Client: The target is a protein-tyrosine-phosphatase from Lactobacillaceae.

Target sequence: MKVIFVCLGNICRSPMAEAMFKKMVAEAGLADQITIGSAGTSNIAEGSPADSRTKAILDKYHIKDDGMIARQLQDRDYYDADYIIAMDQMNVRDAKDMAPAGLENKVHGIFKATPGKENCYIVDPWITHRFQDTYDSLSEALPNWLAKLKKEIK

Starting binder: GLKFTPKHVSRETLEEIEGMSPNMKELKMLSVRQFLADFKLNLQEGFKGPEDIEEYKEEAKELLEILKMMKAEAEAAQ

In silico complex, binder last:
Amino acid sequence: MKVIFVCLGNICRSPMAEAMFKKMVAEAGLADQITIGSAGTSNIAEGSPADSRTKAILDKYHIKDDGMIARQLQDRDYYDADYIIAMDQMNVRDAKDMAPAGLENKVHGIFKATPGKENCYIVDPWITHRFQDTYDSLSEALPNWLAKLKKEIK
Amino acid sequence: GLKFTPKHVSRETLEEIEGMSPNMKELKMLSVRQFLADFKLNLQEGFKGPEDIEEYKEEAKELLEILKMMKAEAEAAQ
Repeated sequence: MKVIFVCLGNICRSPMAEAMFKKMVAEAGLADQITIGSAGTSNIAEGSPADSRTKAILDKYHIKDDGMIARQLQDRDYYDADYIIAMDQMNVRDAKDMAPAGLENKVHGIFKATPGKENCYIVDPWITHRFQDTYDSLSEALPNWLAKLKKEIK
Repeated sequence: GLKFTPKHVSRETLEEIEGMSPNMKELKMLSVRQFLADFKLNLQEGFKGPEDIEEYKEEAKELLEILKMMKAEAEAAQ
């Protein structure tokens, strides 16, 4: 099972989601069964580390920063991943537009697995400067994704 | 506090932009454009965002001014 989290630049939201979900998957004993990555819809930040404010949030919650480096979402990611999970509406639209034909349906919004909030999204904290809000939203959405993947692994 | 009038971009925002490399400024501009597009789409589809829609509208206005400033700066740097 492979999951790729996607935002615009792969420096704020998707690195936070990747690191958080890696910890959750490991704590659930599923690290050998669920592979987790992240990417951006843009290549503008390629080669950059995660934003220092994202790293500060991860450090606050004692979550490993595995030295994540920004990269653009590639065709191979659509073939390899079971789920491409995008942070906001524009990320969903861009990731679907970039998809090889017939693989657009692998793209989902971050709250898609959260009952009653399927159409909610996570605003870019690079705009709002509210990185704690990003963490709080991911803390709500990610457990529902883990529950969904657990059922599908069986 | 007293930072914002219609004529001013926040000091925090100015400092952030000043510290950016050219490619990071380009990414910031794209990020602002996507935020504004997402905000417009949310309004059309019955937005269920922040508790105060008027505060959200004021944030969008400020971001539009930031976009104008950064576009002018990018054009001058050609």

The structures and binding effects discussed here, however believable, are computed rather than measured.

The first trial makes the binder edits Leu27Val, Gln34Glu and Leu41Met. How does it fare?

Consultant: It is inferior by the score, so the starting binder remains the working design. Originally, Leu27 nestles against the target's Leu8, Gly9, Ile44 and Trp126, Gln34 hydrogen-bonds to target Asp94, and Leu41 meets target Gln89. The variant cannot be placed reliably, so I can only infer that valine may be too short, or that glutamate repels Asp94.

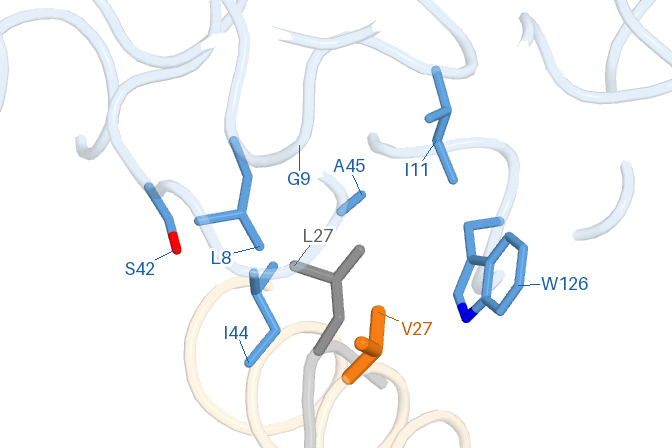
Leu27Val near target Leu8, Ile44 and Trp126, with the old side chain gray, the new one orange and target residues blue. The close-ups each come from a single predicted structure, whose polar contacts are dashed; the description keeps to bonds found in a majority of the models.

Client: What about Gln34Asn, Asp38Lys and Glu59Asp?

Consultant: That combination is far superior by the score and becomes the working design. Where Asp38 only grazed the target, Lys38 forms a salt bridge with its Asp88 and lies against its Met90 and Tyr121. Asn34 keeps target Met90 but drops the hydrogen bond, and Asp59 loses a salt bridge to target Arg130. The new charge pair may outweigh those losses, though no edit is tested alone.

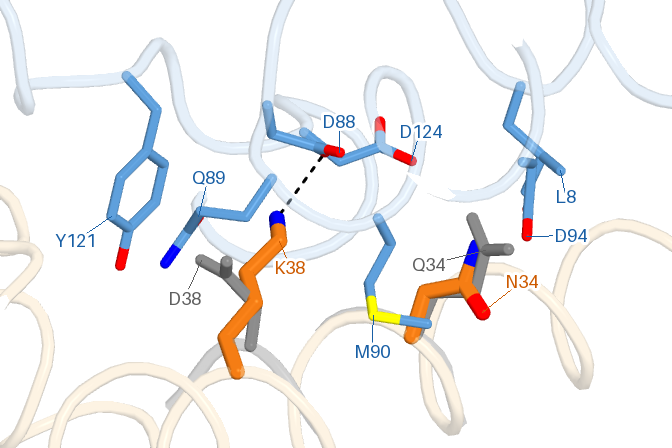
Asp38Lys and Gln34Asn with target Asp88, Met90, Asp94 and Tyr121.

Client: And Glu16Pro?

Consultant: By the score it is far inferior, and is dropped. Glu16, in the binder's first helix, pairs with target Arg53. Proline removes the charge and probably distorts the helix, but there is no trustworthy model of this complex to check.

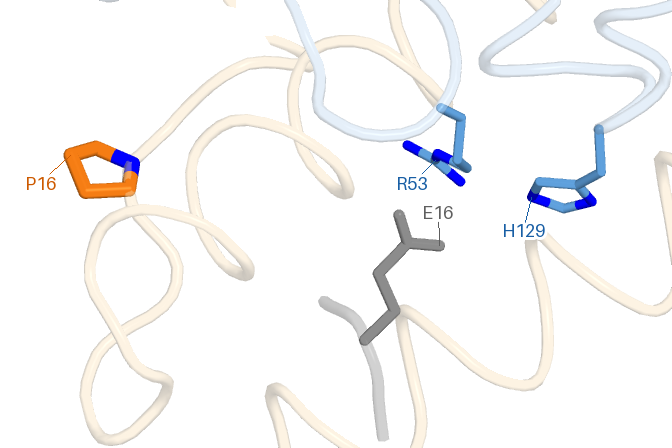
Glu16Pro, laid onto the earlier design's pose, near target Arg53 and His129.

Client: How do His8Asn and Asn23Asp do?

Consultant: They are far inferior by the score, and neither stays. His8, in a loop, has no lasting target contact, and Asn23 only brushes target Ile44. The variant's placement is uncertain, and these sparse contacts don't explain the drop.

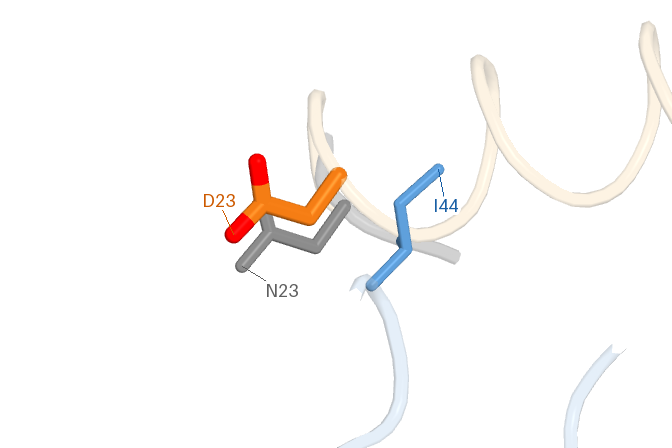
Asn23Asp beside target Ile44.

Client: What does Lys28Tyr do?

Consultant: It comes out about level by the score, so lysine stays. Lys28, in the second helix, rests on target Trp126 and hydrogen-bonds to its backbone. Tyrosine gives up that bond and lies against target Trp126 and Ile127 as the binder shifts. Gains and losses may cancel.

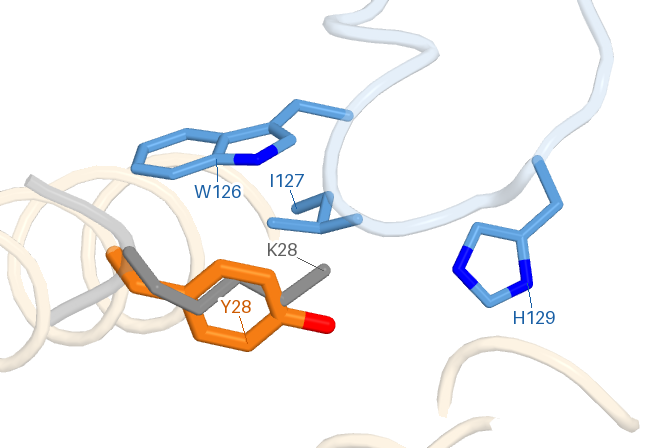
Lys28Tyr with target Trp126, Ile127 and His129.

Client: Next come Leu30Gln, Leu41Glu, Asn42Asp and Glu55Gln.

Consultant: The result is superior by the score, and all four carry forward. Gln30 touches target Leu8, as leucine did. The other positions had little or no contact, but now Glu41 forms a salt bridge with target Arg93, Asp42 hydrogen-bonds to target Tyr121, and Gln55 leans on target Arg130. The binder also shifts, and its Glu51 pairs with target Lys117. Better polar matching is a plausible shared cause.

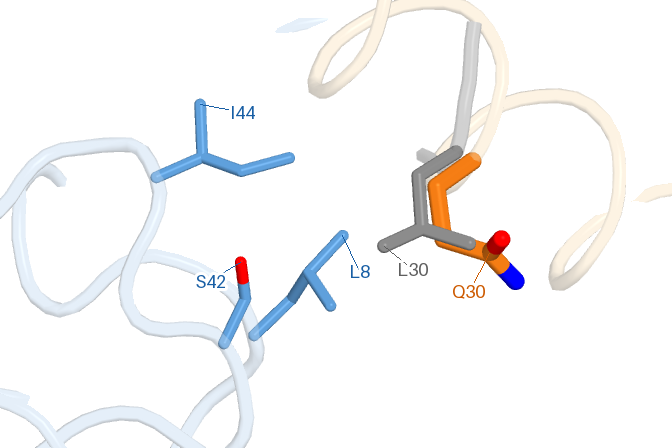
Leu30Gln near target Leu8, Ser42 and Ile44.

Client: What happens with Lys28Arg?

Consultant: Arginine is superior by the score and joins the working design. Like lysine, it hydrogen-bonds to the backbone of target Trp126 and sits against that residue and neighboring Ile127. Its broad, flat charged group may fit better, but the unchanged contacts don't explain the gain.

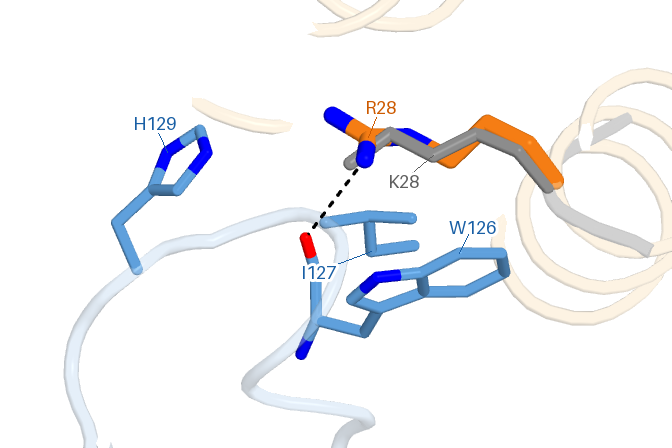
Lys28Arg beside target Trp126 and Ile127.

Client: And Arg28Tyr together with Lys38Gln?

Consultant: By the score this pair is superior, so both are kept. Tyr28 loses the backbone bond but still covers target Trp126 and Ile127. Gln38 touches target Gln89 and Tyr121, as did Lys38, which had already moved off target Asp88. Binder Met24, Val32 and Asp42 also gain packing. Tyrosine made little difference earlier, so the benefit could come from glutamine or from the changed surroundings.

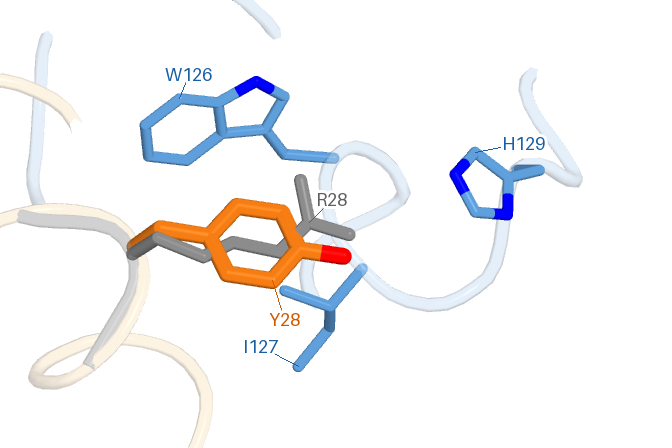
Arg28Tyr with target Trp126, Ile127 and His129.

Client: How about Phe35Trp, Ala37Lys, Pro50Leu and Leu63Ile?

Consultant: That trial is far inferior by the score and is set aside. Phe35 and the loop residue Pro50 both touch target Val123, and neither replacement does. Trp35 and Ile63 still reach target Ile127, and Lys37 settles against target Met90. Uncovering hydrophobic Val123 may be the cost, though the edits can't be separated.

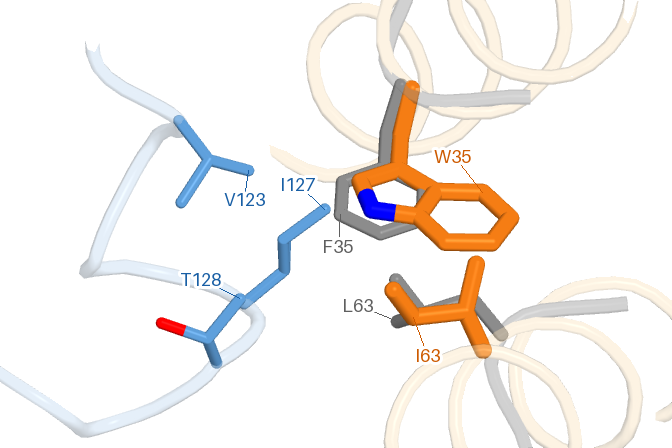
Phe35Trp and Leu63Ile near target Val123, Ile127 and Thr128.

Client: What of Glu16Gln, Leu27Met, Ser31Gly and Leu63Phe?

Consultant: They are inferior by the score, leaving the working design unchanged. Met27 and Phe63 touch more target residues than the leucines did. However, Gln16 trades the links to target Arg53 and His129 for a hydrogen bond to the backbone of target Trp126, and Gly31 lacks the hydroxyl that bonded to target Asp124. Extra packing apparently fails to replace specific polar pairs.

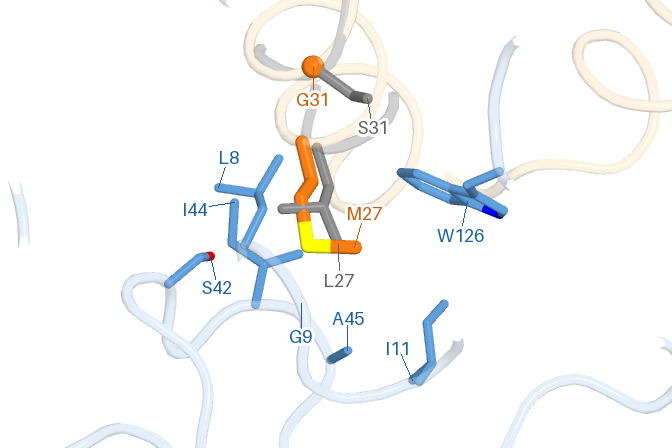
Leu27Met and Ser31Gly with target Leu8, Ile44 and Trp126.

Client: Suppose the edits are Gln30Leu, Asn34Gln and Asp42Asn.

Consultant: The variant is inferior by the score and isn't kept. Leu30 retains target Leu8, Gln34 regains the hydrogen bond to target Asp94, and Asn42 bonds to target Gln89 as well as Tyr121. Meanwhile, binder Lys48 loses its packing and backbone hydrogen bond with that tyrosine. That loop contact may matter more than the added bonds.

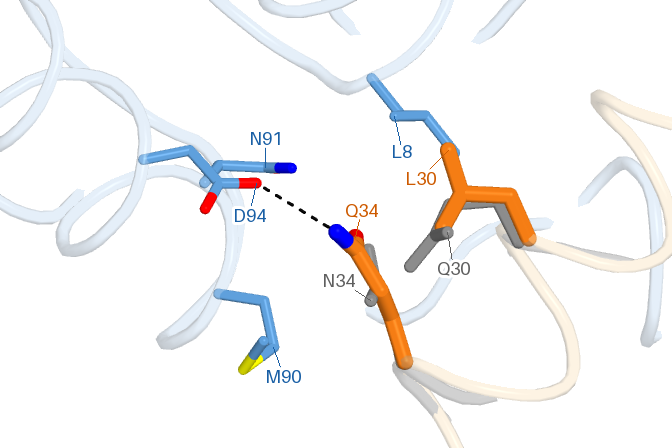
Asn34Gln and Gln30Leu near target Leu8, Met90 and Asp94.

Client: What follows from Ser31Trp and Gln38Met?

Consultant: A design far inferior by the score, which is discarded. Trp31 reaches several hydrophobic target residues but forfeits serine's bond to target Asp124. Met38 leaves the target's Gln89 and Tyr121 for its Asp88, and binder Glu16 loses its salt bridge. A bulky ring in a small residue's place may disturb the surrounding fit.

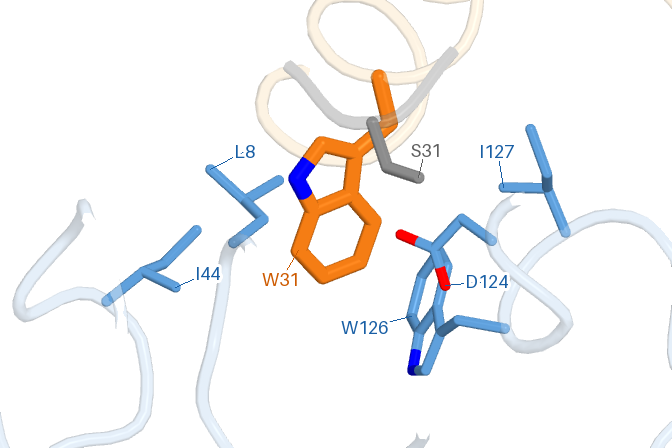
Ser31Trp among target Leu8, Ile44, Asp124, Trp126 and Ile127.

Client: And Gln55Glu with Asp59Glu?

Consultant: By the score they are far inferior, so neither is adopted. In the working design's third helix, Gln55 rests on target Arg130, and Asp59 by now forms a salt bridge with it. Glu59 keeps the bridge and adds target Thr128, but Glu55 hardly reaches the arginine. Binder Lys48 and Pro50 lose hold of target Tyr121 and Val123, suggesting again that this loop matters.

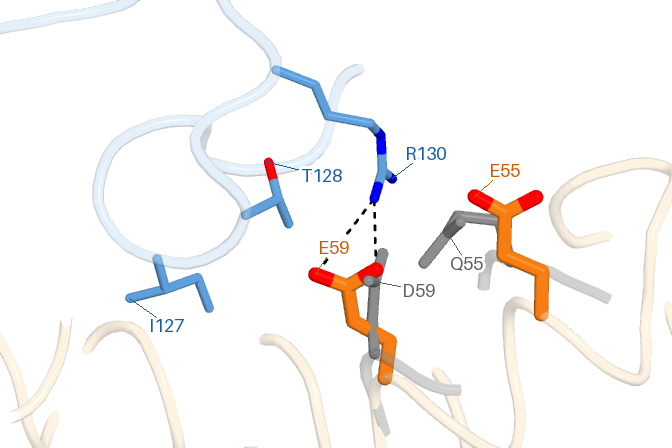
Asp59Glu and Gln55Glu near target Thr128 and Arg130.

Client: How does Gln55Pro compare?

Consultant: It is inferior by the score, and glutamine stays. Proline makes only glancing contact with target Arg130, while binder Val32 and Lys48 come away from target Ile127 and Tyr121. Lost packing and a strained helix could both contribute.

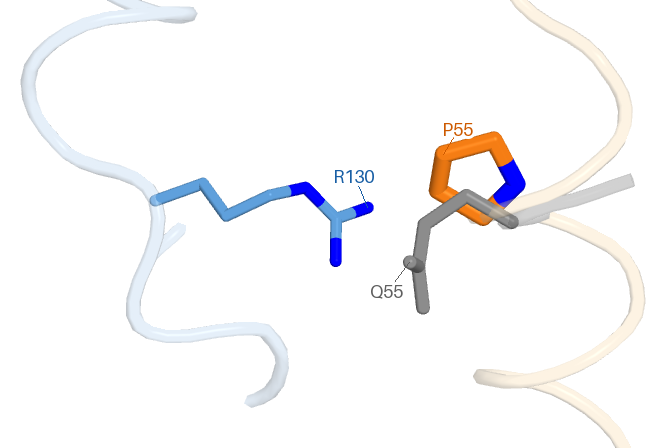
Gln55Pro beside target Arg130.

Client: What about Glu16Lys, Glu51Asp and Leu63His?

Consultant: These are far inferior by the score and go no further. Lys16 loses the links to target Arg53 and His129, plausibly because arginine repels it. The shorter Asp51 no longer reaches target Lys117. His63 still touches target Ile127, though it is a more polar partner than leucine.

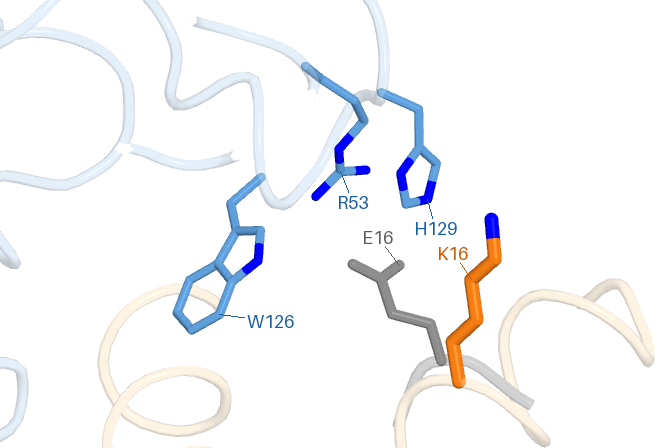
Glu16Lys with target Arg53, Trp126 and His129.

Client: And Glu16Thr plus Val32Phe?

Consultant: Far inferior by the score, so the working design stands. Short, neutral Thr16 scarcely reaches target Arg53 and His129, while Phe32 meets target Ile127 as valine did. The missing glutamate is a likely cause, given the other edits there, but phenylalanine's bulk may contribute.

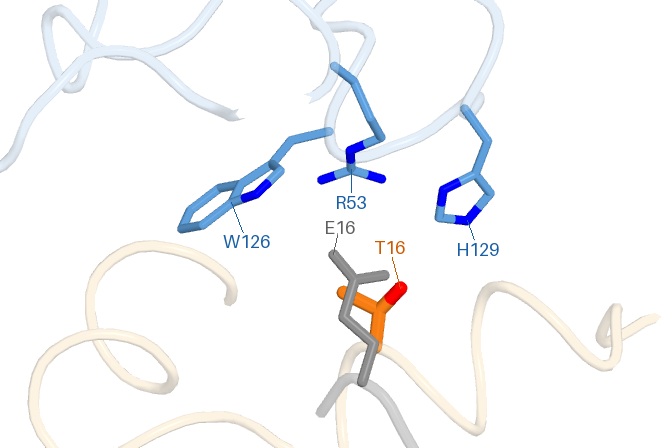
Glu16Thr near target Arg53 and His129.

Client: Which design is best overall?

Consultant: The one from the eighth trial, far superior to the start by the score and with a confidently predicted interface. It carries Lys28Tyr, Leu30Gln, Gln34Asn, Asp38Gln, Leu41Glu, Asn42Asp, Glu55Gln and Glu59Asp.

Its sequence: GLKFTPKHVSRETLEEIEGMSPNMKELYMQSVRNFLAQFKEDLQEGFKGPEDIEQYKEDAKELLEILKMMKAEAEAAQ

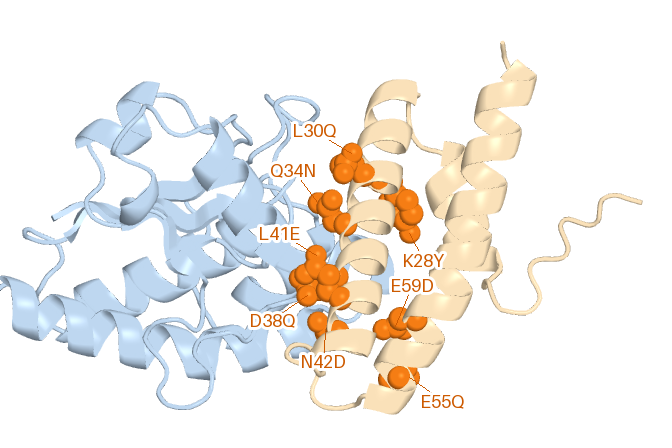
The whole final complex, with the target pale blue, the binder pale orange and side chains that differ from the start as orange spheres.

Client: So what does this target want from a binder?

Consultant: The predictions favor a hydrophobic center, with binder Met24, Leu27, Tyr28, Val32, Phe35, Pro50 and Leu63 covering the target's Leu8, Ile44, Val123, Trp126 and Ile127. Position 28 also accepts arginine, while position 31 seems to need a small hydrogen-bonding residue facing target Asp124.

Around that center, they favor acidic binder residues at 16, 41, 51 and 59, opposite the target's Arg53, Arg93, Lys117 and Arg130. Neutral amides suit binder positions 30, 34, 38 and 55, with Asp42 and the Lys48 loop holding target Tyr121.

They disfavor replacing Glu16, putting proline in these helices, using glycine or tryptophan at 31, and gaining contacts at the loop's expense. Many of these preferences come from combined edits, so they are less certain for any single position.